Antibody mutations against a DUF4440 protein

An arginine on a strand of the target, a DUF4440 domain-containing protein from Streptosporangiales, meets the starting antibody Fv in two ways: it pairs with an aspartate and rests against a phenylalanine. All structures and binding effects described here are computed, and none is measured.

Target sequence: MVRHHRVIERWLSGAADPGEFAVFADAHDPGFELCAPDGRVLGAQDVLAEVRAAHGRAPGLTIDVRDVRVVAEAAGLQVVTYEEWHDGTSGRRATAVLSRGRWLHLQETRLPGGP

Starting Fv: VH: QVQLVQSGAEVKKPGSSVKVSCKASGGSLSDTIVSWVRQAPGQGLEWMGWIDPFDGETNYAQKFQGRVIITADESSNTAYMELNSLKSEDTAVYYCAKERSPLPFSQFYGNNFAFSIWGQGTMVTVSS VL: DIVLTQTPLSLPVSLGDQASISCRSSQSLLKKKGNNRLHWYLQKPGQSPKLLIYKVKYRFSGVPDRFSGSGSGTDFTLKISRVEAEDLGVYFCSQVSEDGTITFGAGTKLELK

Here is the predicted structure of the unmutated complex.
């Protein structure tokens, strides 16, 4: 969980070499779906394409993961909840389904924050 | 990348109102907050207010409170700034501006208000 | 409201000079939420402002490395190691407060002697 967010933080900030993208990509099940806060549903290919294109777009970005909790697990599946905060000012509450440690599904809800 | 295209120049009489549009293309208006900034001829930049298009929450600079209305229409991907009771000192170029989201599907990134995306500006001239 | 005071208001230079522009905040920008949200813009004649530096020291995409930012709290500096003709124009600093209020400095005009 925390390590995965360090990988994306390094990628977006430009600290990661281009070859490090595979670490991010390989963390996802081929059936991965993201349900964004605005209701869009994106498959693995769309998410990976957007993240690949975003290499180095956010120098100085910090991603802080808070309140990680395993809410259910069985037979190689885990359901995990957490908060994800960007630069300490923008937050979302997430529910993730992991299959054998790979991301299968992610649902995000915007946290109230204001400036 | 997101681009912001504003409505054309306007000439207005004192006491009237103006409504400037700011249309986003190449991405969602709702991914970051939209700010409005004006610049009188030969003067500096003056922040007027912002809207969070996700939930419609607004924040107005004290100077404009009661005269400015900022709105967003997600269906048209367009933000609006309306300034009422115009005076000659409201003659300015009006800009919309946004912070870039590094991931277009990752809304709400970047409450730093570092405006990397600006509209082309809309000249509003207030004269008799 | 947080006041940003830029000095100098006009900075005459020759091409190749080092330039230094100051932005002083009336309150510390070291906040529990949103530390040092201090940004720099360049506006060339007839153009929209362009972001140069954000969060004090991070260069925006495409900004040459001759631009650097430094500072913390109340005192911030933008430096240009060797001024080129395309660097001429008006430089603004900006900040956002915890209540969401945004202010700009009055600007510094970088111009040829």
């Amino acid at each position: 969980m925390v390590r995965h967010h360090r990988v994306i933080e390094r990628w977006l900030s430009g600290a990661a070499d281009p070859g490090e993208f595979a670490v991010f990509a390989d963390a996802h099940d081929p059936g991965f779906e993201l349900c964004a806060p605005d209701g869009r549903v994106l498959g693995a290919q769309d998410v990976l394409a957007e993240v690949r294109a975003a290499h180095g777009r956010a120098p100085g970005l910090t991603i802080d993961v808070r309140d990680v909790r395993v809410v259910a697990e069985a037979a190689g599946l885990q359901v995990v909840t957490y908060e994800e905060w960007h630069d300490g000012t923008s937050g979302r509450r997430a529910t993730a389904v992991l299959s054998r440690g790979r991301w299968l599904h992610l649902q995000e809800t915007r946290l109230p924050g204001g400036p | 990348q997101v681009q912001l295209v504003q409505s054309g120049a306007e000439v207005k009489k004192p006491g009237s109102s103006v409504k400037v549009s700011c249309k986003a293309s190449g991405g969602s208006l709702s991914d970051t907050i939209v700010s409005w900034v004006r610049q009188a001829p030969g003067q500096g930049l003056e922040w007027m207010g912002w809207i969070d298009p996700f939930d419609g929450e607004t924040n107005y600079a004290q100077k404009f409170q009661g005269r400015v209305i900022i709105t967003a229409d997600e269906s048209s991907n367009t933000a609006y700034m309306e300034l009422n009771s115009l005076k000659s000192e409201d003659t300015a170029v009006y800009y919309c501006a946004k912070e870039r989201s590094p991931l277009p599907f990752s809304q709400f990134y970047g409450n730093n208000f570092a405006f990397s995306i600006w509209g082309q500006g809309t000249m509003v001239t207030v004269s008799s | 409201d947080i006041v940003l005071t830029q000095t100098p208001l006009s900075l005459p230079v020759s091409l190749g000079d080092q330039a230094s522009i100051s932005c002083r905040s009336s309150q510390s920008l070291l906040k529990k939420k949103g530390n040092n949200r201090l940004h720099w813009y360049l506006q060339k004649p007839g153009q929209s402002p362009k972001l140069l530096i954000y969060k004090v020291k991070y260069r925006f995409s495409g900004v040459p490395d001759r631009f650097s930012g430094s500072g913390s709290g109340t005192d911030f500096t933008l430096k240009i190691s060797r001024v080129e003709a395309e660097d001429l124009g008006v430089y603004f600093c900006s900040q956002v407060s915890e209540d969401g209020t945004i202010t700009f400095g009055a600007g510094t005009k970088l111009e040829l002697k």

Antibody residues carry H: for the heavy chain or L: for the light chain and are numbered sequentially along each. Target residues have no prefix. Each variant is built on and compared with the incumbent, the best design so far.

H:P104 in CDR-H3 hydrogen-bonds to R40 through its backbone, while L:R59 in CDR-L2 grazes P59. What follows from P to L at position H:104 with R to F at position L:59? Predicted affinity falls, and the start remains the incumbent. The leucine meets L12, E50 and V51, and the phenylalanine still only grazes P59. The pose shifts, separating H:L103 from L12 and H:P102 from A58, which may outweigh the gains.

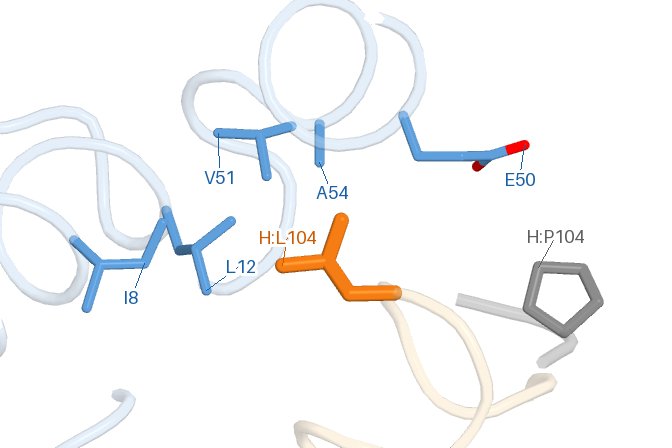
P to L at position H:104 near L12, E50 and V51, with the old binder laid onto the new pose, the old side chain gray, the new orange and target residues blue. Dashes in these pictures mark polar contacts in a single prediction; a bond that most other predictions lack is treated as absent in the text.

H:F54 in CDR-H2 lies against P37 and R110. How does F to D at position H:54 fare? It is predicted to weaken binding and is dropped. The aspartate forms a salt bridge with R110, but that apparently cannot replace the ring's broad contact, perhaps because H:D52 already pairs with this arginine.

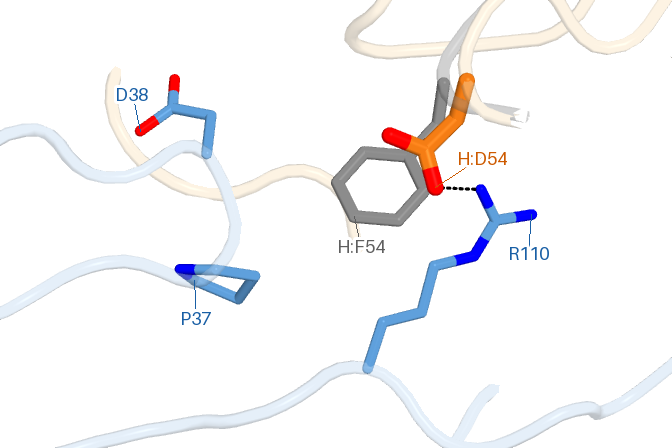
F to D at position H:54, beside P37, D38 and R110.

In CDR-H3, H:P102 rests on A58 and H:Y109 brushes S90; in CDR-L2, L:Y58 covers P59 and G60. What comes of P to R at position H:102, Y to L at position H:109 and Y to N at position L:58? The modelled interface deteriorates sharply, and the incumbent stands. The variant cannot be placed reliably on the target, so contacts offer no explanation.

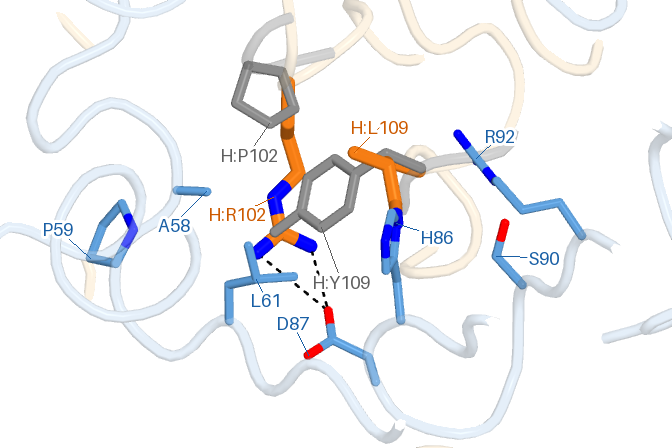
P to R at position H:102 and Y to L at position H:109, with A58, H86 and S90.

What if the tyrosine brushing S90 changes alone, Y to H at position H:109? Predicted affinity rises, making this variant the incumbent. The histidine only skims H86, while H:L103 gains E50 and H:F105 loses V51. A smaller polar ring may let the loop settle better, though its own contacts explain little.

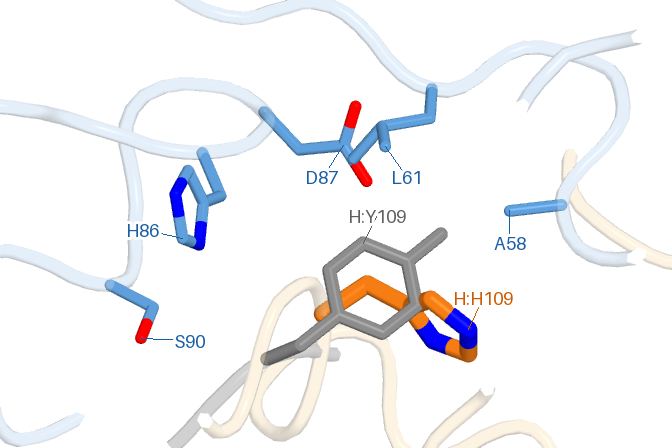
Y to H at position H:109, near H86, D87 and S90.

Within CDR-H3, H:F105 sits against L34, L42 and E50, H:H109 skims H86, and H:N111 hydrogen-bonds to the backbones of T89 and G114. What is the effect of F to M at position H:105, H to L at position H:109 and N to T at position H:111? Together they are predicted to weaken binding greatly, and none is kept. No dependable pose emerges. Removing a ring from a hydrophobic patch is a plausible cost, but this variant cannot isolate it.

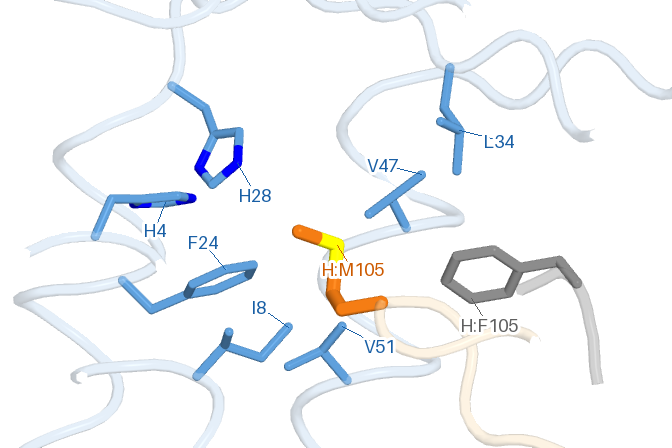
F to M at position H:105, laid onto the earlier design's pose, with L34, V47 and V51.

H:L103 in CDR-H3 nestles against L12, E50 and V51. What does L to V at position H:103 do? The modelled interface deteriorates, so leucine stays. Valine keeps L12 but trades E50 and V51 for H86, and H:S106 loses its backbone bond to R92. The shorter side chain probably fits this helical surface less well.

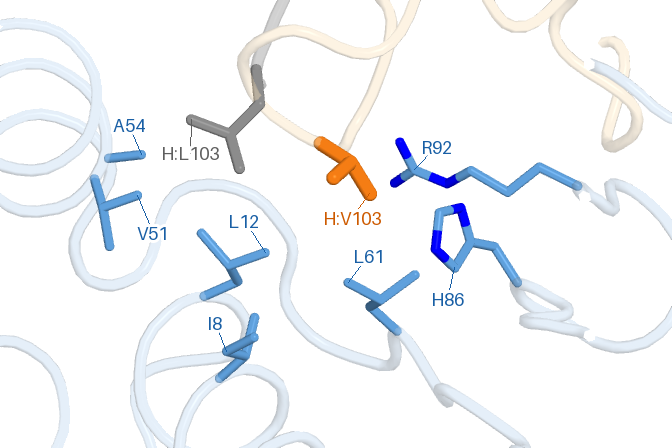
L to V at position H:103, among L12, V51 and H86.

H:D55 in CDR-H2 makes only glancing contact with R110. How does D to Y at position H:55 compare? Predicted affinity is essentially unchanged, and the mutation is not carried forward. Tyrosine lies along R110 and hydrogen-bonds to its backbone, gains perhaps offset by losing a negative charge near the arginine.

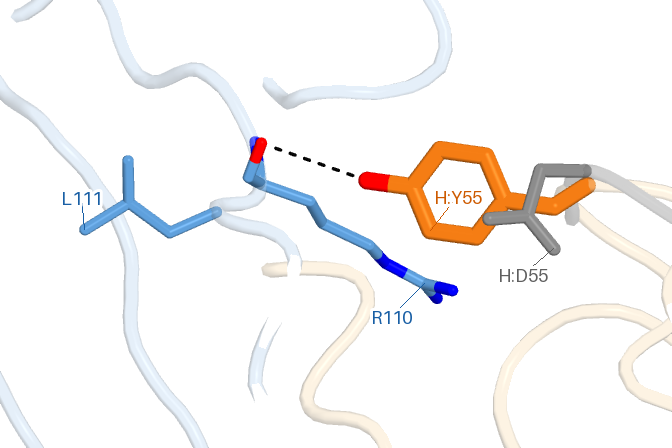
D to Y at position H:55, beside R110 and L111.

In CDR-L1, L:K33 contacts T89 and P115 and hydrogen-bonds to the G113 backbone, while L:R37 bonds to the P115 backbone. What happens with K to H at position L:33 and R to G at position L:37? Predicted affinity falls, and both are discarded. Histidine leans on G88, and glycine makes no lasting contact. The pair likely loosens the hold on the target's C-terminal tail.

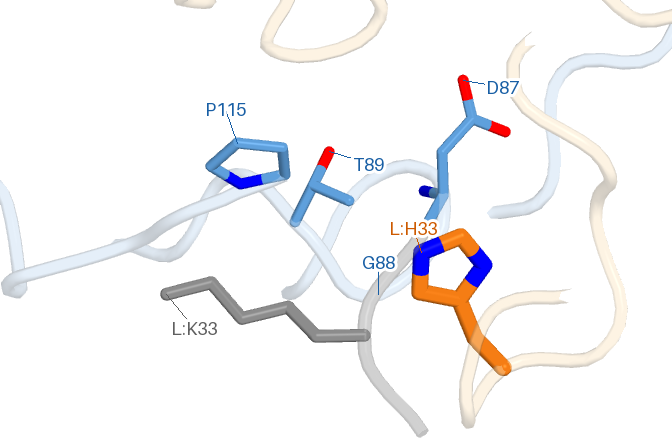
K to H at position L:33 near G88, T89 and P115, with the old binder laid onto the new pose.

L:Y58 in CDR-L2 covers P59 and G60. Where does Y to D at position L:58 lead? It is predicted to weaken binding, leaving the incumbent in place. Aspartate scarcely reaches either residue, suggesting that this proline and glycine surface suits a flat ring better than a short, charged group.

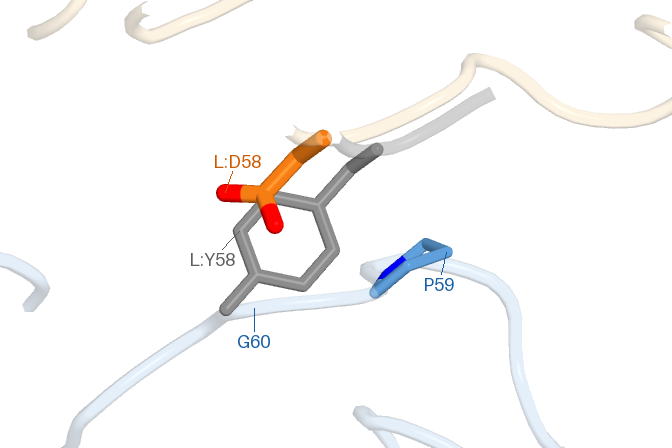
Y to D at position L:58, beside P59 and G60.

In CDR-H3, the backbones of H:S106 and H:Q107 hydrogen-bond to R92, and H:F108 occupies a pocket formed by L12, L61, I63 and H86. What results from S to E at position H:106, Q to N at position H:107 and F to Y at position H:108? Predicted affinity falls steeply, and the variant is set aside. In a shifted pose, glutamate keeps the R92 bond and asparagine engages H86, S90 and R92, but tyrosine lies against R110. Losing the ring from the largely hydrophobic pocket may be the cost, whichever mutation causes it.

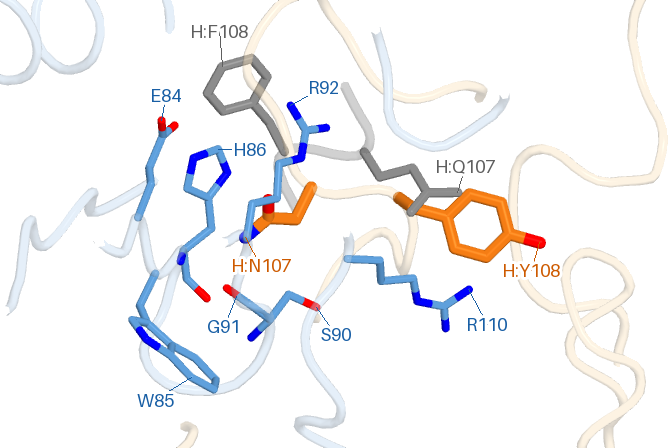
Q to N at position H:107 and F to Y at position H:108, with H86, S90, R92 and R110.

H:H109 only skims H86, so what does H to L at position H:109 do by itself? The modelled interface deteriorates, and histidine is retained. Leucine brushes S90, while H:Q107 loses its bond to R92, H:F108 its contact with L61, and H:N111 its bond to G114. This position seems to act by shaping the surrounding loop.

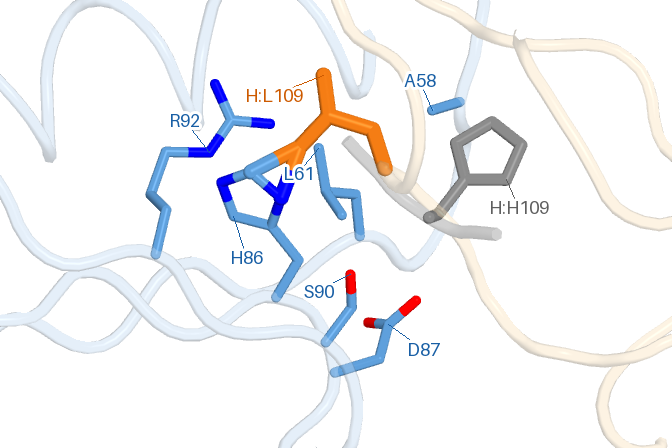
H to L at position H:109, near H86, S90 and R92.

H:L29 in CDR-H1 has no consistent target contact, and H:S106 bonds to R92 through its backbone. How do L to I at position H:29 and S to W at position H:106 fare? They are predicted to strengthen binding, and both enter the incumbent. Isoleucine likewise stays out of contact, while tryptophan reaches L12, L61, I63 and H86, and H:F108 gives up L61. The large indole probably fills the pocket better, although its effect is not tested alone.

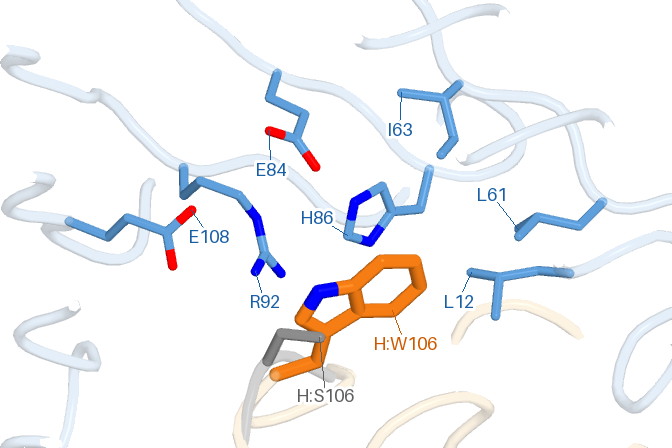
S to W at position H:106, among L12, L61, I63 and H86.

H:P102 now touches A58 and has a backbone bond to R57, H:P104 touches E50 and has a backbone bond to R40, and H:F108 leans on H86. What about P to V at position H:102, P to K at position H:104 and F to S at position H:108? The modelled interface improves, and the variant becomes the incumbent. Valine adds L12 to the old contacts, lysine lies against E50 and bonds to it through its own backbone, and serine makes only faint contacts. With tryptophan in the pocket, the phenylalanine may be dispensable, but the credit belongs to the set.

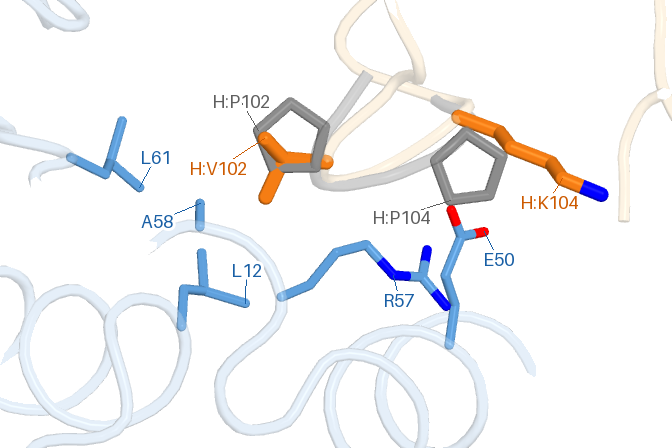
P to V at position H:102 and P to K at position H:104, with L12, E50, R57 and A58.

H:Q107 now rests against D38, hydrogen-bonds to its side chain and backbone, and bonds to R110 through its own backbone. What does Q to P at position H:107 bring? Predicted affinity falls, so glutamine stays. Proline holds no stable contact, H:V102 loses L12, and H:W106 loses L61. Proline donates no hydrogen bonds and restricts the backbone, which probably unsettles its neighbours too.

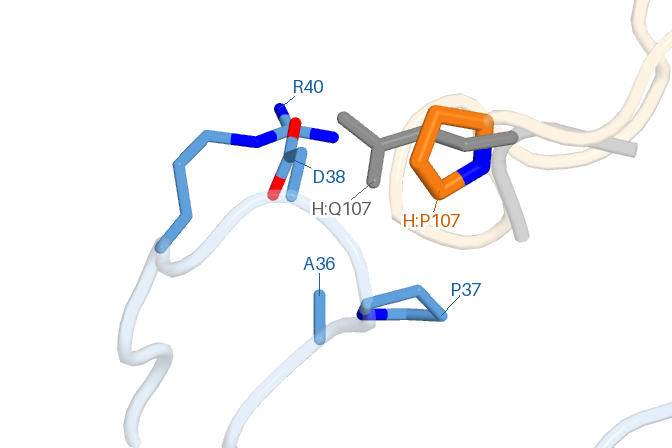
Q to P at position H:107, near P37, D38 and R40.

The best design overall carries H:I29, H:V102, H:K104, H:W106, H:S108 and H:H109. Its predicted affinity is far above that of the start, and its interface is modelled with confidence.

Final Fv: VH: QVQLVQSGAEVKKPGSSVKVSCKASGGSISDTIVSWVRQAPGQGLEWMGWIDPFDGETNYAQKFQGRVIITADESSNTAYMELNSLKSEDTAVYYCAKERSVLKFWQSHGNNFAFSIWGQGTMVTVSS VL: DIVLTQTPLSLPVSLGDQASISCRSSQSLLKKKGNNRLHWYLQKPGQSPKLLIYKVKYRFSGVPDRFSGSGSGTDFTLKISRVEAEDLGVYFCSQVSEDGTITFGAGTKLELK

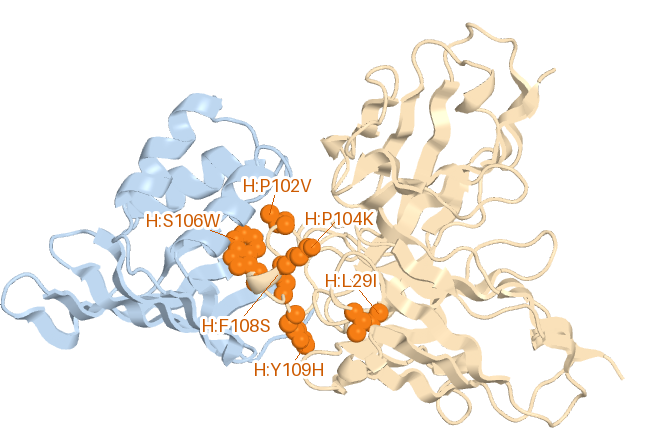
The final complex, with the target pale blue, the binder pale orange and side chains that differ from the start as orange spheres.

Against this target, the predictions favor a hydrophobic core supplied by CDR-H3: tryptophan at H:106 among L12, L61, I63 and H86, leucine at H:103 against L12 and V51, and phenylalanine at H:105 against L34, L42 and V47. Around it they favor glutamine at H:107 for D38 and histidine at H:109, which in the final model bonds to S90 and R110. Valine at H:102, lysine at H:104 and serine at H:108 are supported only as a group.

At the rim, the favored design keeps aromatic rings at H:54 and L:58, acids at H:52 and H:55 facing R110, and basic side chains at L:55 for D87 and at L:37 for the P115 backbone. The predictions argue against exchanging those rings for aspartate, shortening H:L103, placing proline at H:107 or leucine at H:109, and replacing L:K33 and L:R37 together.